Mutating a nanobody against enoyl-CoA hydratase

Target, enoyl-CoA hydratase from leotiomyceta: MSLQTAEQPNLIVSTTDDGIAILEMNRPRKRNALSQAFIDELTAALRHIDRTPTTFAVILTSSGPFSAGADLTELGALTTAEATRVGWLKDLDDAFSSFRKPILAAVRGFALGGGFELALMCDMIYASADARFGFPEITLGTLPGAGGTQRLTKTIGKQKAMELILTGTTTSATEMERLGVVNRVASSEEDVLEVAKTVARSIASFSAPAIGLAKQAVLAAETTTLKAGLEIERALYYSSFSLEDCREGVTAFKEKRKANVQHR

Starting nanobody binder, numbered sequentially along the chain: QVQLVESGGGMVQPGGSLRLSCAASGFNLRYYFMSWVRRAPGKGPEWVSDIIANLDVTWYADSVKGRFTISRDNAKNTLYLQMNSLKPEDTALYYCARIDLTDDPDSDHWGQGTQVTVSS

Co-folded model of the target and the binder:
């Protein structure tokens, strides 16, 4: 017996009045498994949002659980040769890595395998109290293939990351908050989407180009030595002095008034 | 052949308890997403709970959280739903499902369902 009642889009895209884009993954019957078609919808949405001047931040969330990971039909069909030829999962990683605006994950249910990797591609992670996280790939005879071995380890260190990846066990939202993966766990009385919206709105109230420079500086720490990263930070800092918002921010502070942000 | 057979339904008074069973055959349930779904009279299907394979991940609809517990016995290849503090709103036909994580919406496997009726 099929429980499908109405055809719905796989990805629901909306924007709040104050410029927060909400990307809602909407394959709850399939626990938001990541097929190539679904990845294509996500990456197209990110590309569009990145170019939209009135959108200041993005929340990635879900109807139902965040994501169960890779679509098993597509995973089962891949050989090493074909995966290498098409660059399996590379397009997803590239889309998030090149995205210039803040992306917040609002996680409910579970984020497993590629789904946890998708959350780790976001800049910040907020989770419902009952959310579970894990990399079960070892139980399938494989490993996290969309950056989980790298991003998790850089965040929580080798020993904890090794345990999670090699045992395939799951971890609570509270433990992920303690480890620094989850920024904040919503209480049982809170909607995790509303928690993320509160943070996104605060970010959106500031200069968008300044936010972009700050994000780039933070991300540089993942790819450079300290010395090289400090050079990148300094260049981005000095370039912020040319922003009209920087001048307005300094002037407003000296005059003890609220800055008039123009995103320039 | 993949088969799922639910049992353990019945009539119970409000506040009572029932334990539903789902006997799986033709596959090893420990390797699959397993789910309970219910259909109340005159309503569409409502997801109740998931249990994920050989992981300790369980997840519940808000309407049953704290009252229902999904579990499995891998040796018996059987899925369970312990339902406590039952309410009239829980009256429904309860289905056990294996959710295949594929693009095909019809690839999931369902049992025939077991009726739960909560009334005084």
């Amino acid at each position: 017996m099929s429980l499908q009642t109405a055809e719905q889009p796989n990805l629901i895209v909306s924007t709040t009045d104050d410029g927060i884009a909400i990307l809602e993954m909407n394959r709850p019957r399939k626990r938001n498994a990541l097929s190539q078609a679904f990845i294509d919808e996500l990456t197209a949405a990110l590309r569009h949002i990145d170019r939209t001047p009135t959108t200041f931040a993005v929340i990635l969330t879900s109807s139902g659980p965040f994501s169960a990971g890779a679509d098993l039909t597509e995973l089962g069909a891949l050989t090493t040769a074909e995966a290498t030829r098409v660059g399996w999962l590379k397009d997803l990683d590239d889309a998030f890595s090149s995205f210039r605006k803040p992306i917040l994950a609002a996680v409910r249910g579970f984020a497993l395998g590629g789904g946890f990797e998708l959350a780790l591609m976001c800049d910040m992670i907020y989770a419902s109290a009952d959310a579970r996280f894990g990399f079960p790939e070892i139980t399938l005879g494989t490993l996290p293939g969309a950056g989980g071995t790298q991003r998790l380890t850089k965040t929580i260190g080798k020993q904890k990351a090794m345990e999670l990846i090699l045992t395939g066990t799951t971890t609570s939202a509270t433990e992920m908050e303690r480890l620094g993966v989850v920024n904040r766990v919503a209480s049982s009385e809170e909607d995790v989407l509303e928690v993320a919206k509160t943070v996104a709105r605060s970010i959106a109230s500031f200069s968008a180009p300044a936010i972009g420079l700050a994000k780039q500086a933070v991300l540089a720490a993942e790819t450079t030595t300290l010395k090289a990263g400090l050079e990148i930070e300094r260049a981005l800092y000095y370039s912020s002095f040319s922003l009209e918002d920087c001048r307005e921010g300094v002037t407003a502070f000296k005059e003890k008034r609220k800055a008039n942000v123009q995103h320039r | 052949q993949v088969q799922l057979v639910e049992s353990g339904g019945g009539m119970v008074q409000p506040g009572g308890s029932l334990r539903l069973s789902c006997a799986a055959s033709g596959f090893n349930l420990r390797y699959y997403f397993m789910s309970w779904v219910r259909r109340a009279p005159g309503k569409g299907p409502e997801w109740v709970s998931d249990i994920i394979a050989n992981l300790d991940v369980t997840w519940y609809a808000d309407s049953v959280k704290g009252r229902f517990t999904i579990s499995r016995d891998n040796a018996k290849n059987t899925l369970y739903l312990q339902m406590n503090s039952l309410k009239p709103e829980d009256t429904a036909l309860y289905y056990c499902a294996r959710i295949d994580l594929t693009d095909d919406p019809d690839s999931d496997h369902w049992g025939q369902g077991t009726q739960v009726t909560v009334s005084s």

All structures and binding effects here are predicted by computation, not measured in a laboratory.

1. Binder Ser35, in CDR1, hydrogen-bonds to target Arg31, and Ser107, in CDR3, to target Lys30. What is the effect on affinity of mutating serine 35 to aspartate and serine 107 to asparagine? Result: Predicted affinity falls below that of the starting design. Asp35 forms a salt bridge with Arg31, but Asn107 has no steady partner. Lost contacts, including binder Phe33 against target Phe110, may outweigh the gains.

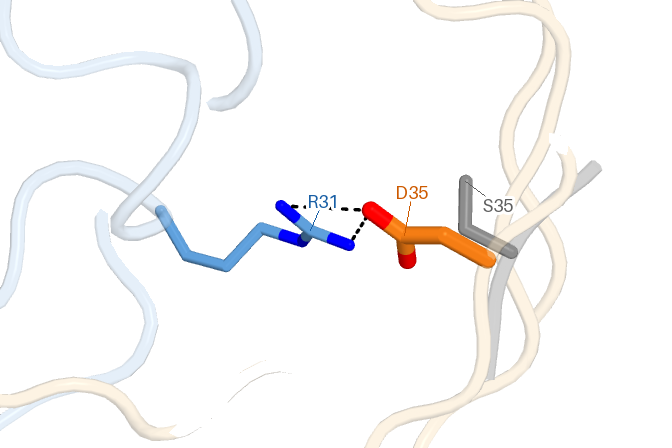
Serine 35 to aspartate beside target Arg31, with the old side chain gray, the new one orange and target residues blue. Dashes in these pictures mark polar contacts in a single prediction; the discussion ignores those that don't recur across predictions.

2. In CDR3, Leu101 rests against target Lys30 and Arg31 and shares a backbone hydrogen bond with target Leu72, while Asp104's backbone bonds to Lys30. Is binding stronger or weaker after mutating leucine 101 to tyrosine and aspartate 104 to asparagine? Result: Much weaker, by prediction. The mutant cannot be placed reliably on the target; tyrosine may be too bulky for leucine's site.

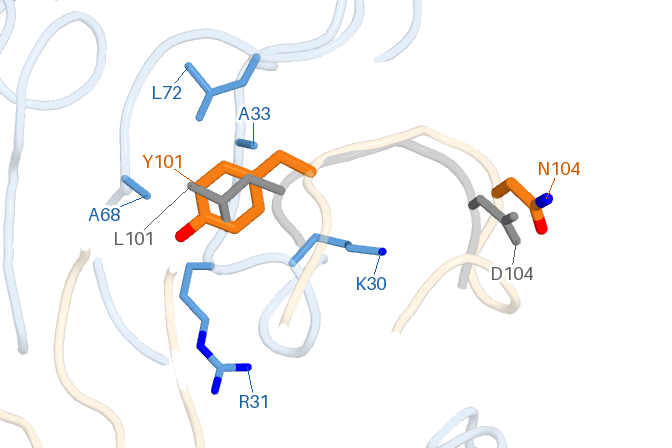
Leucine 101 to tyrosine and aspartate 104 to asparagine, with target Lys30, Arg31 and Leu72.

3. Asp56, in CDR2, forms a salt bridge with target Arg132 and a hydrogen bond with target Thr170; binder Leu101 touches target Lys30, Arg31 and Leu72. Imagine mutating aspartate 56 to serine and leucine 101 to valine. How does affinity compare with the best design so far? Result: Computed affinity is lower. Ser56 loses both bonds, while Val101 keeps the backbone bond but packs against target Ala33 instead. Either shortened side chain could be responsible.

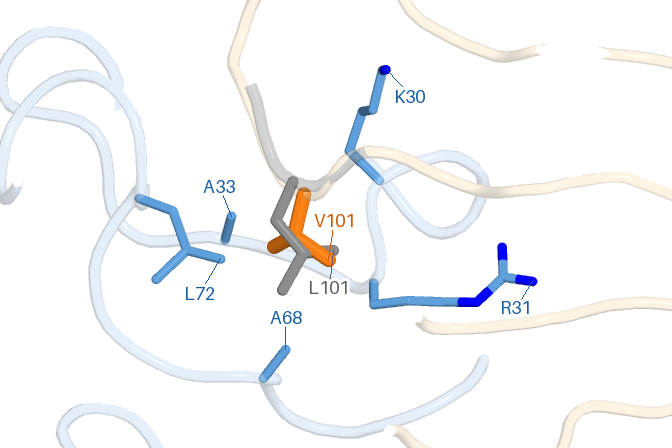
Leucine 101 to valine, with target Lys30, Arg31, Ala33 and Leu72.

4. In CDR2, Ile52 and Trp59 both lie against target Phe110, and Trp59 also covers target Gly64, Pro65 and Gly109. Is mutating isoleucine 52 to phenylalanine and tryptophan 59 to serine likely to hurt the interaction? Result: Yes, severely, in the prediction. No dependable pose emerges. Serine probably cannot replace the broad ring, and phenylalanine may crowd Phe110.

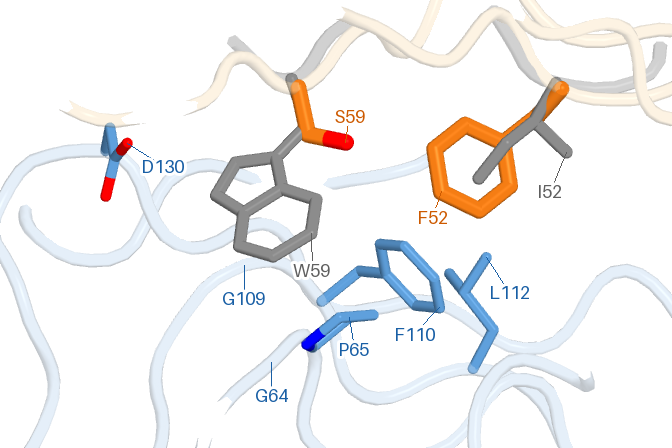
Isoleucine 52 to phenylalanine and tryptophan 59 to serine, with target Pro65, Gly109 and Phe110.

5. In CDR3, Ile99 grazes target Arg29 and Arg31. Binder Asp103 forms a salt bridge with target Arg27 but sits near the target's acidic Asp71 and Glu74. Does mutating isoleucine 99 to arginine and aspartate 103 to serine reduce affinity? Result: Yes, predicted affinity decreases sharply. The pose is uncertain, but Arg99 may repel the target arginines, and serine cannot keep the salt bridge.

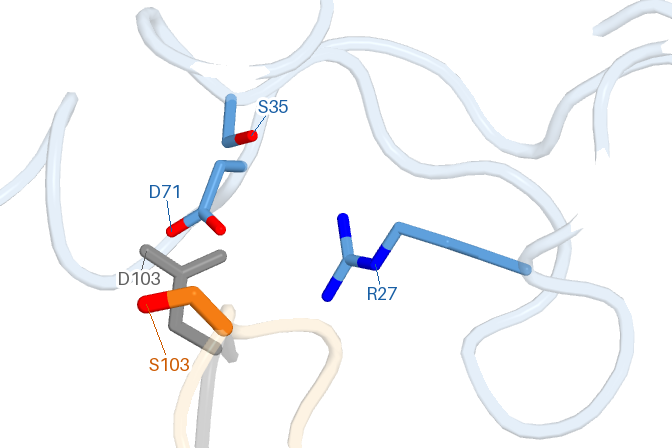
Aspartate 103 to serine, with target Arg27, Ser35 and Asp71.

6. Asp50, in CDR2, pairs with target Arg31. Thr102, in CDR3, touches target Thr73 and bonds through its backbone to target Arg27. Does mutating aspartate 50 to glycine and threonine 102 to aspartate leave affinity intact? Result: No, modelled affinity drops. With no reliable pose, plausible causes are the missing salt bridge and a new negative charge near target Asp71.

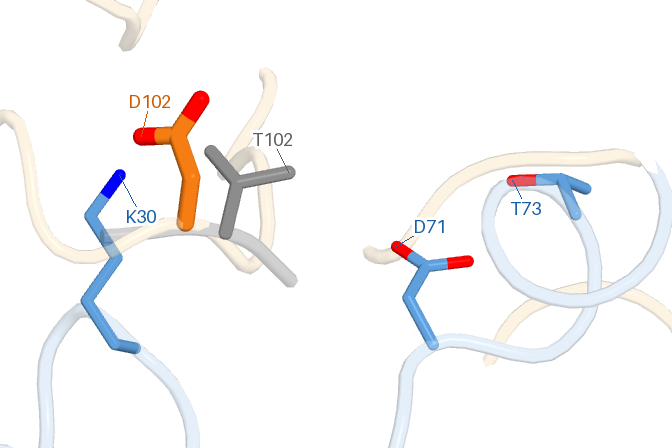
Threonine 102 to aspartate, with target Lys30, Asp71 and Thr73.

7. Binder Ile99 only brushes target Arg29 and Arg31, and Ser107 hydrogen-bonds to target Lys30. How does mutating isoleucine 99 to glutamate and serine 107 to glutamate affect affinity? Result: Predicted affinity decreases. Glu99 gains a salt bridge with Arg31, but Glu107 makes no lasting contact and binder Phe33 leaves target Phe110. Extra negative charge near this basic loop apparently does not repay the disturbance.

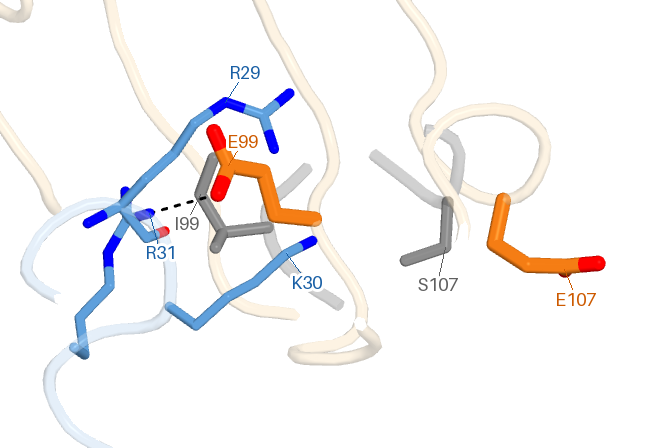
Isoleucine 99 and serine 107 to glutamate, with target Arg29, Lys30 and Arg31.

8. Binder Leu101 contacts target Lys30, Arg31 and Leu72, and binder Asp103 pairs with target Arg27. With leucine 101 to tyrosine and aspartate 103 to leucine, is binding stronger or weaker? Result: Far weaker, as computed. The complex cannot be modelled with confidence. Both Tyr101 mutants fare badly, suggesting crowding, though neither isolates that mutation.

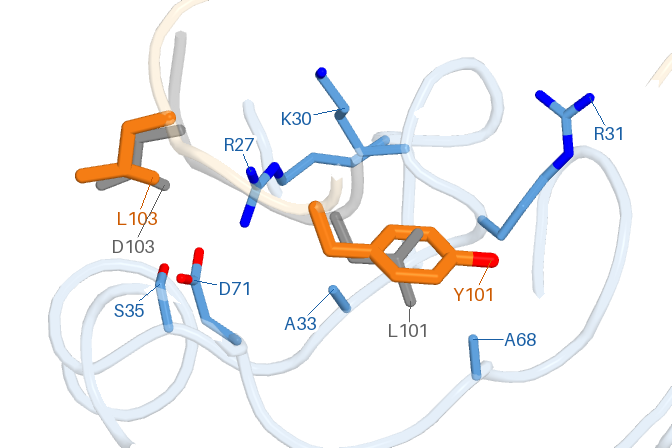
Leucine 101 to tyrosine and aspartate 103 to leucine, with target Arg27, Lys30 and Arg31.

9. The backbones of binder Thr102 and Pro105 bond to target Arg27 and Arg29 respectively, and Thr102 touches target Thr73. How does a mutant differing only by threonine 102 to asparagine and proline 105 to aspartate compare? Result: Its predicted affinity is higher, and both mutations are carried forward. Asn102 keeps the backbone bond and adds a hydrogen bond to target Lys30, while Asp105 forms a salt bridge with Arg27. Both seem well placed to complement the basic loop.

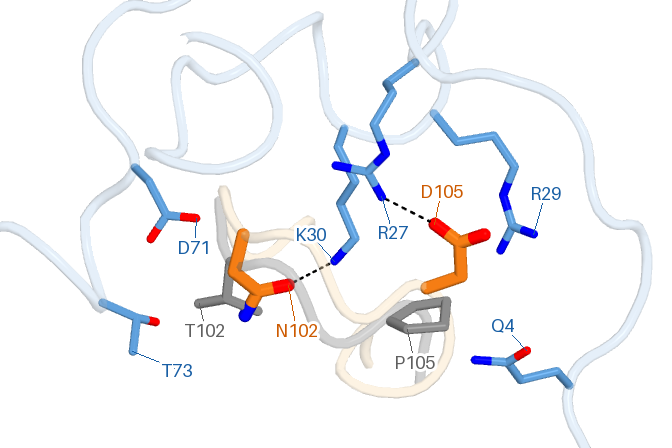
Threonine 102 to asparagine and proline 105 to aspartate, with target Arg27, Arg29 and Lys30.

10. Leu55, in CDR2, leans on target Pro136. Binder Asp103 now hydrogen-bonds to target Arg27 and Ser35, still near Asp71. Is mutating leucine 55 to isoleucine and aspartate 103 to arginine likely to hurt? Result: Yes, binding is predicted to suffer. Ile55 scarcely reaches the target, Arg103 makes only a backbone bond to target Lys30, and binder Asn102 loses its bonds to Arg27 and Lys30. A positive charge may unsettle CDR3 beside this basic surface.

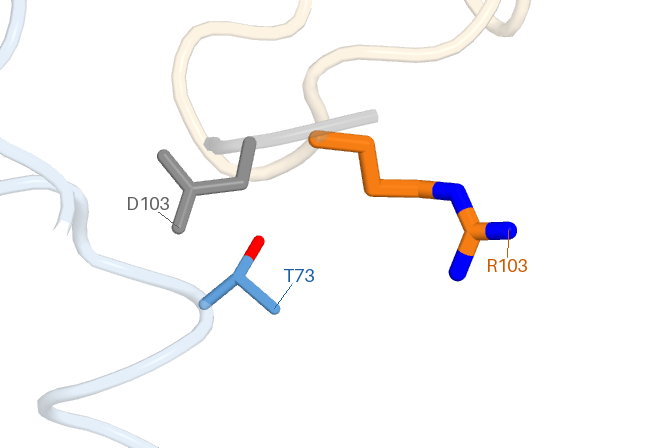
Aspartate 103 to arginine with target Thr73, the old binder overlaid on the new pose.

11. Binder Asp100's backbone bonds to target Lys30, and Asp103 bonds to target Arg27 and Ser35 near Asp71. Does mutating aspartate 100 to glutamate and aspartate 103 to tryptophan reduce affinity? Result: No, predicted affinity increases, making this the best design so far. Glu100 keeps the backbone bond. Trp103 spreads across target Asn10, Arg27, Ser35, Ala37 and Phe38, hydrogen-bonds to target Ala33's backbone, and bonds through its own backbone to Arg27 and Asp71. Broad packing and relief of charge repulsion probably help, although the two mutations are not tested separately.

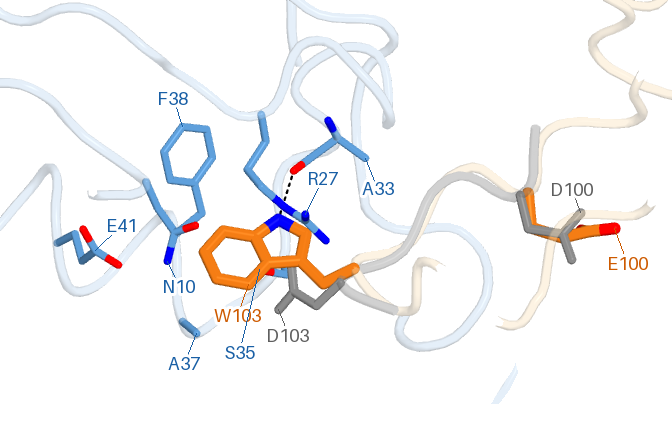
Aspartate 100 to glutamate and aspartate 103 to tryptophan, with target Asn10, Arg27 and Phe38.

12. Binder Trp59 covers target Gly64, Pro65, Gly109 and Phe110, while binder Trp103 fills the site around target Phe38. Does affinity stay intact with tryptophan 59 to histidine and tryptophan 103 to tyrosine? Result: No, computed affinity drops steeply. His59 loses Gly64. Tyr103 keeps its own backbone bonds and hydrogen-bonds to target Asn10, but loses the broad packing. The smaller rings probably cover too little surface.

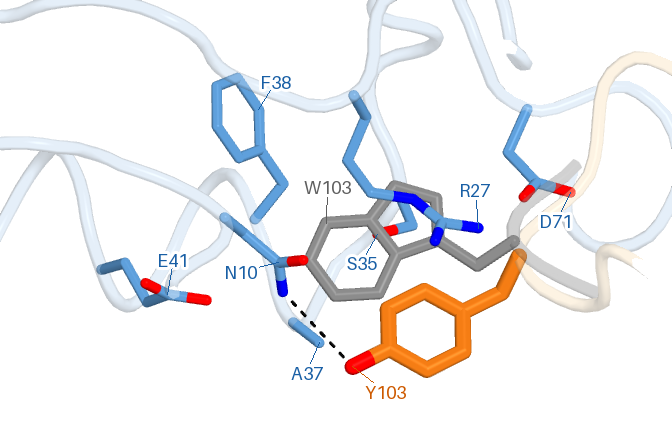
Tryptophan 103 to tyrosine, with target Asn10, Arg27 and Phe38.

13. In CDR3, Glu100 holds target Lys30 by a backbone bond, and Asp108 holds it by a salt bridge. What is the effect of glutamate 100 to aspartate and aspartate 108 to threonine? Result: Predicted affinity decreases greatly. Neither new residue keeps a steady contact, and binder Phe33 and Ile52 lose some packing. Because earlier designs accommodate Asp100, the missing salt bridge is the likelier cause, though unproven.

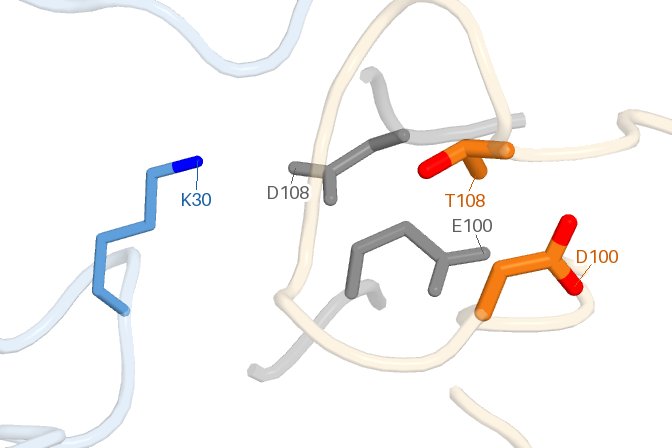
Glutamate 100 to aspartate and aspartate 108 to threonine, with target Lys30.

14. Binder Leu101 now nestles against target Arg31, Ala68 and Leu72, and binder Asn102 hydrogen-bonds to target Lys30 and Thr73. With leucine 101 to isoleucine and asparagine 102 to lysine, is binding stronger or weaker? Result: Much weaker in the model. Ile101 retains leucine's contacts, whereas Lys102 loses both hydrogen bonds and merely touches Thr73. Repulsion from Lys30 may contribute, but the contacts only partly explain so large a drop.

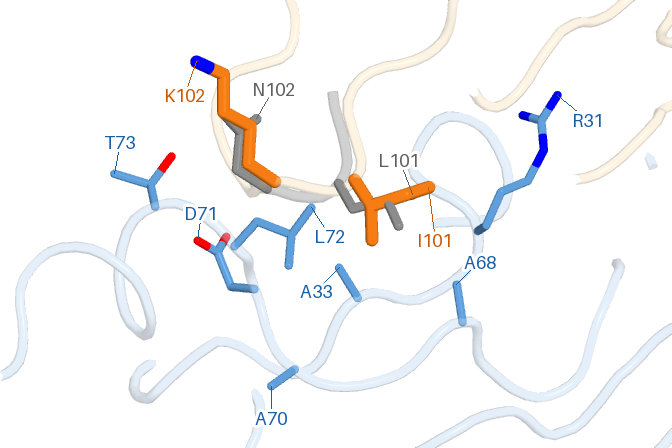
Leucine 101 to isoleucine and asparagine 102 to lysine, with target Arg31, Leu72 and Thr73.

15. Again, binder Leu101 packs among target Arg31, Ala68 and Leu72, and binder Asn102 bonds to target Lys30 and Thr73. How does affinity compare after leucine 101 to glycine and asparagine 102 to serine? Result: It is predicted to be far lower. No trustworthy pose is found. Glycine presumably removes the packing and loosens the loop, and serine may be too short for asparagine's bonds.

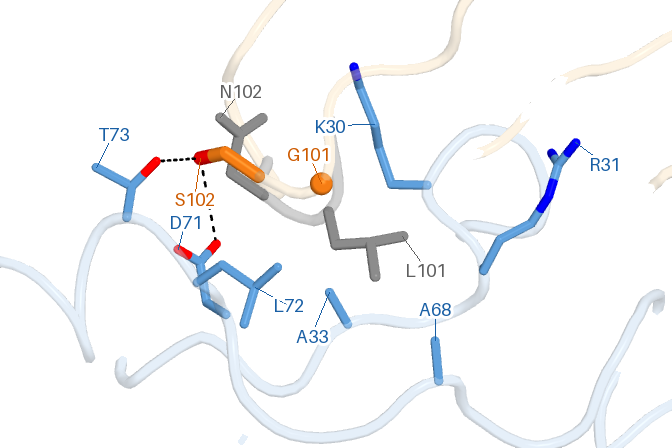
Leucine 101 to glycine and asparagine 102 to serine, with target Lys30, Leu72 and Thr73.

16. Arg30, in CDR1, has no stable target contact, and Asn54, in CDR2, just reaches target Thr139. Is mutating arginine 30 to tyrosine and asparagine 54 to tyrosine likely to hurt? Result: No, it is predicted to help, and both mutations are kept. Tyr54 lies against Thr139 and binder Leu55 gains a backbone bond to target Thr170, though some packing elsewhere is lost. The ring at 54 may extend the interface; Tyr30 has no steady contact but could act indirectly.

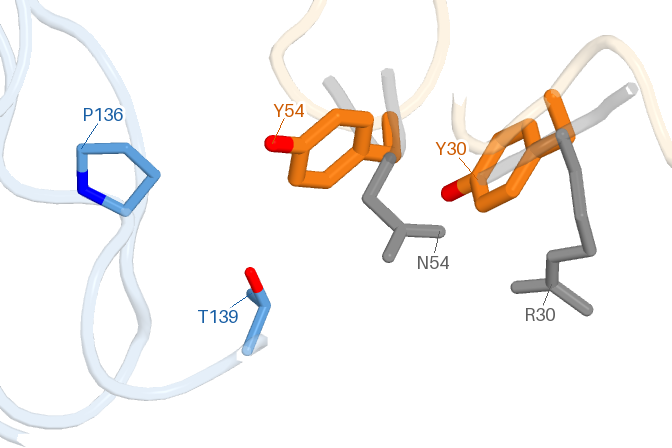
Arginine 30 and asparagine 54 to tyrosine, with target Pro136 and Thr139.

The best design overall combines mutants 9, 11 and 16 and is predicted to bind far better than the start, with a confidently modelled interface: QVQLVESGGGMVQPGGSLRLSCAASGFNLYYYFMSWVRRAPGKGPEWVSDIIAYLDVTWYADSVKGRFTISRDNAKNTLYLQMNSLKPEDTALYYCARIELNWDDDSDHWGQGTQVTVSS

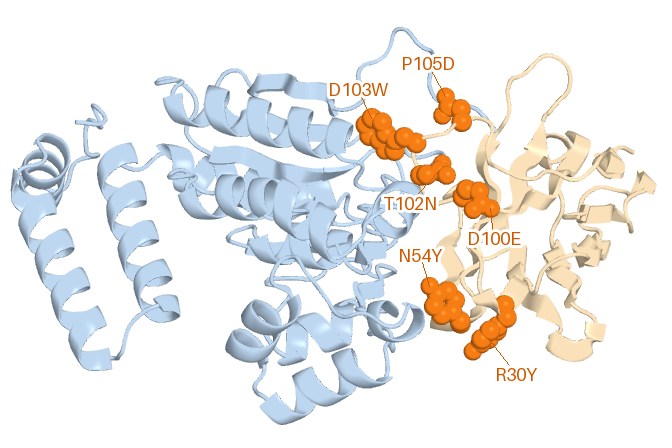
The final complex, with the target pale blue, the binder pale orange and the mutated side chains as orange spheres.

The predictions favor a binder that meets the target's basic loop, Arg27 to Arg31, with well-placed acidic and polar side chains: aspartates at binder positions 50, 105 and 108, and serines at 35 and 107. They also favor a neutral hydrogen-bonding asparagine at 102, beside target Thr73. Packing rests on leucine at 101 and broad tryptophan rings at 59 and 103, supported by binder Phe33, Ile52, Tyr54 and Leu55.

The predictions disfavor shrinking the tryptophans, replacing Leu101, removing the acids at 50 or 108, and placing positive charge at 99, 102 or 103. Mutants with extra acids at 35, 99 or 107 also fare worse, despite new salt bridges. Every mutant changes two positions, so these single-position preferences remain inferences.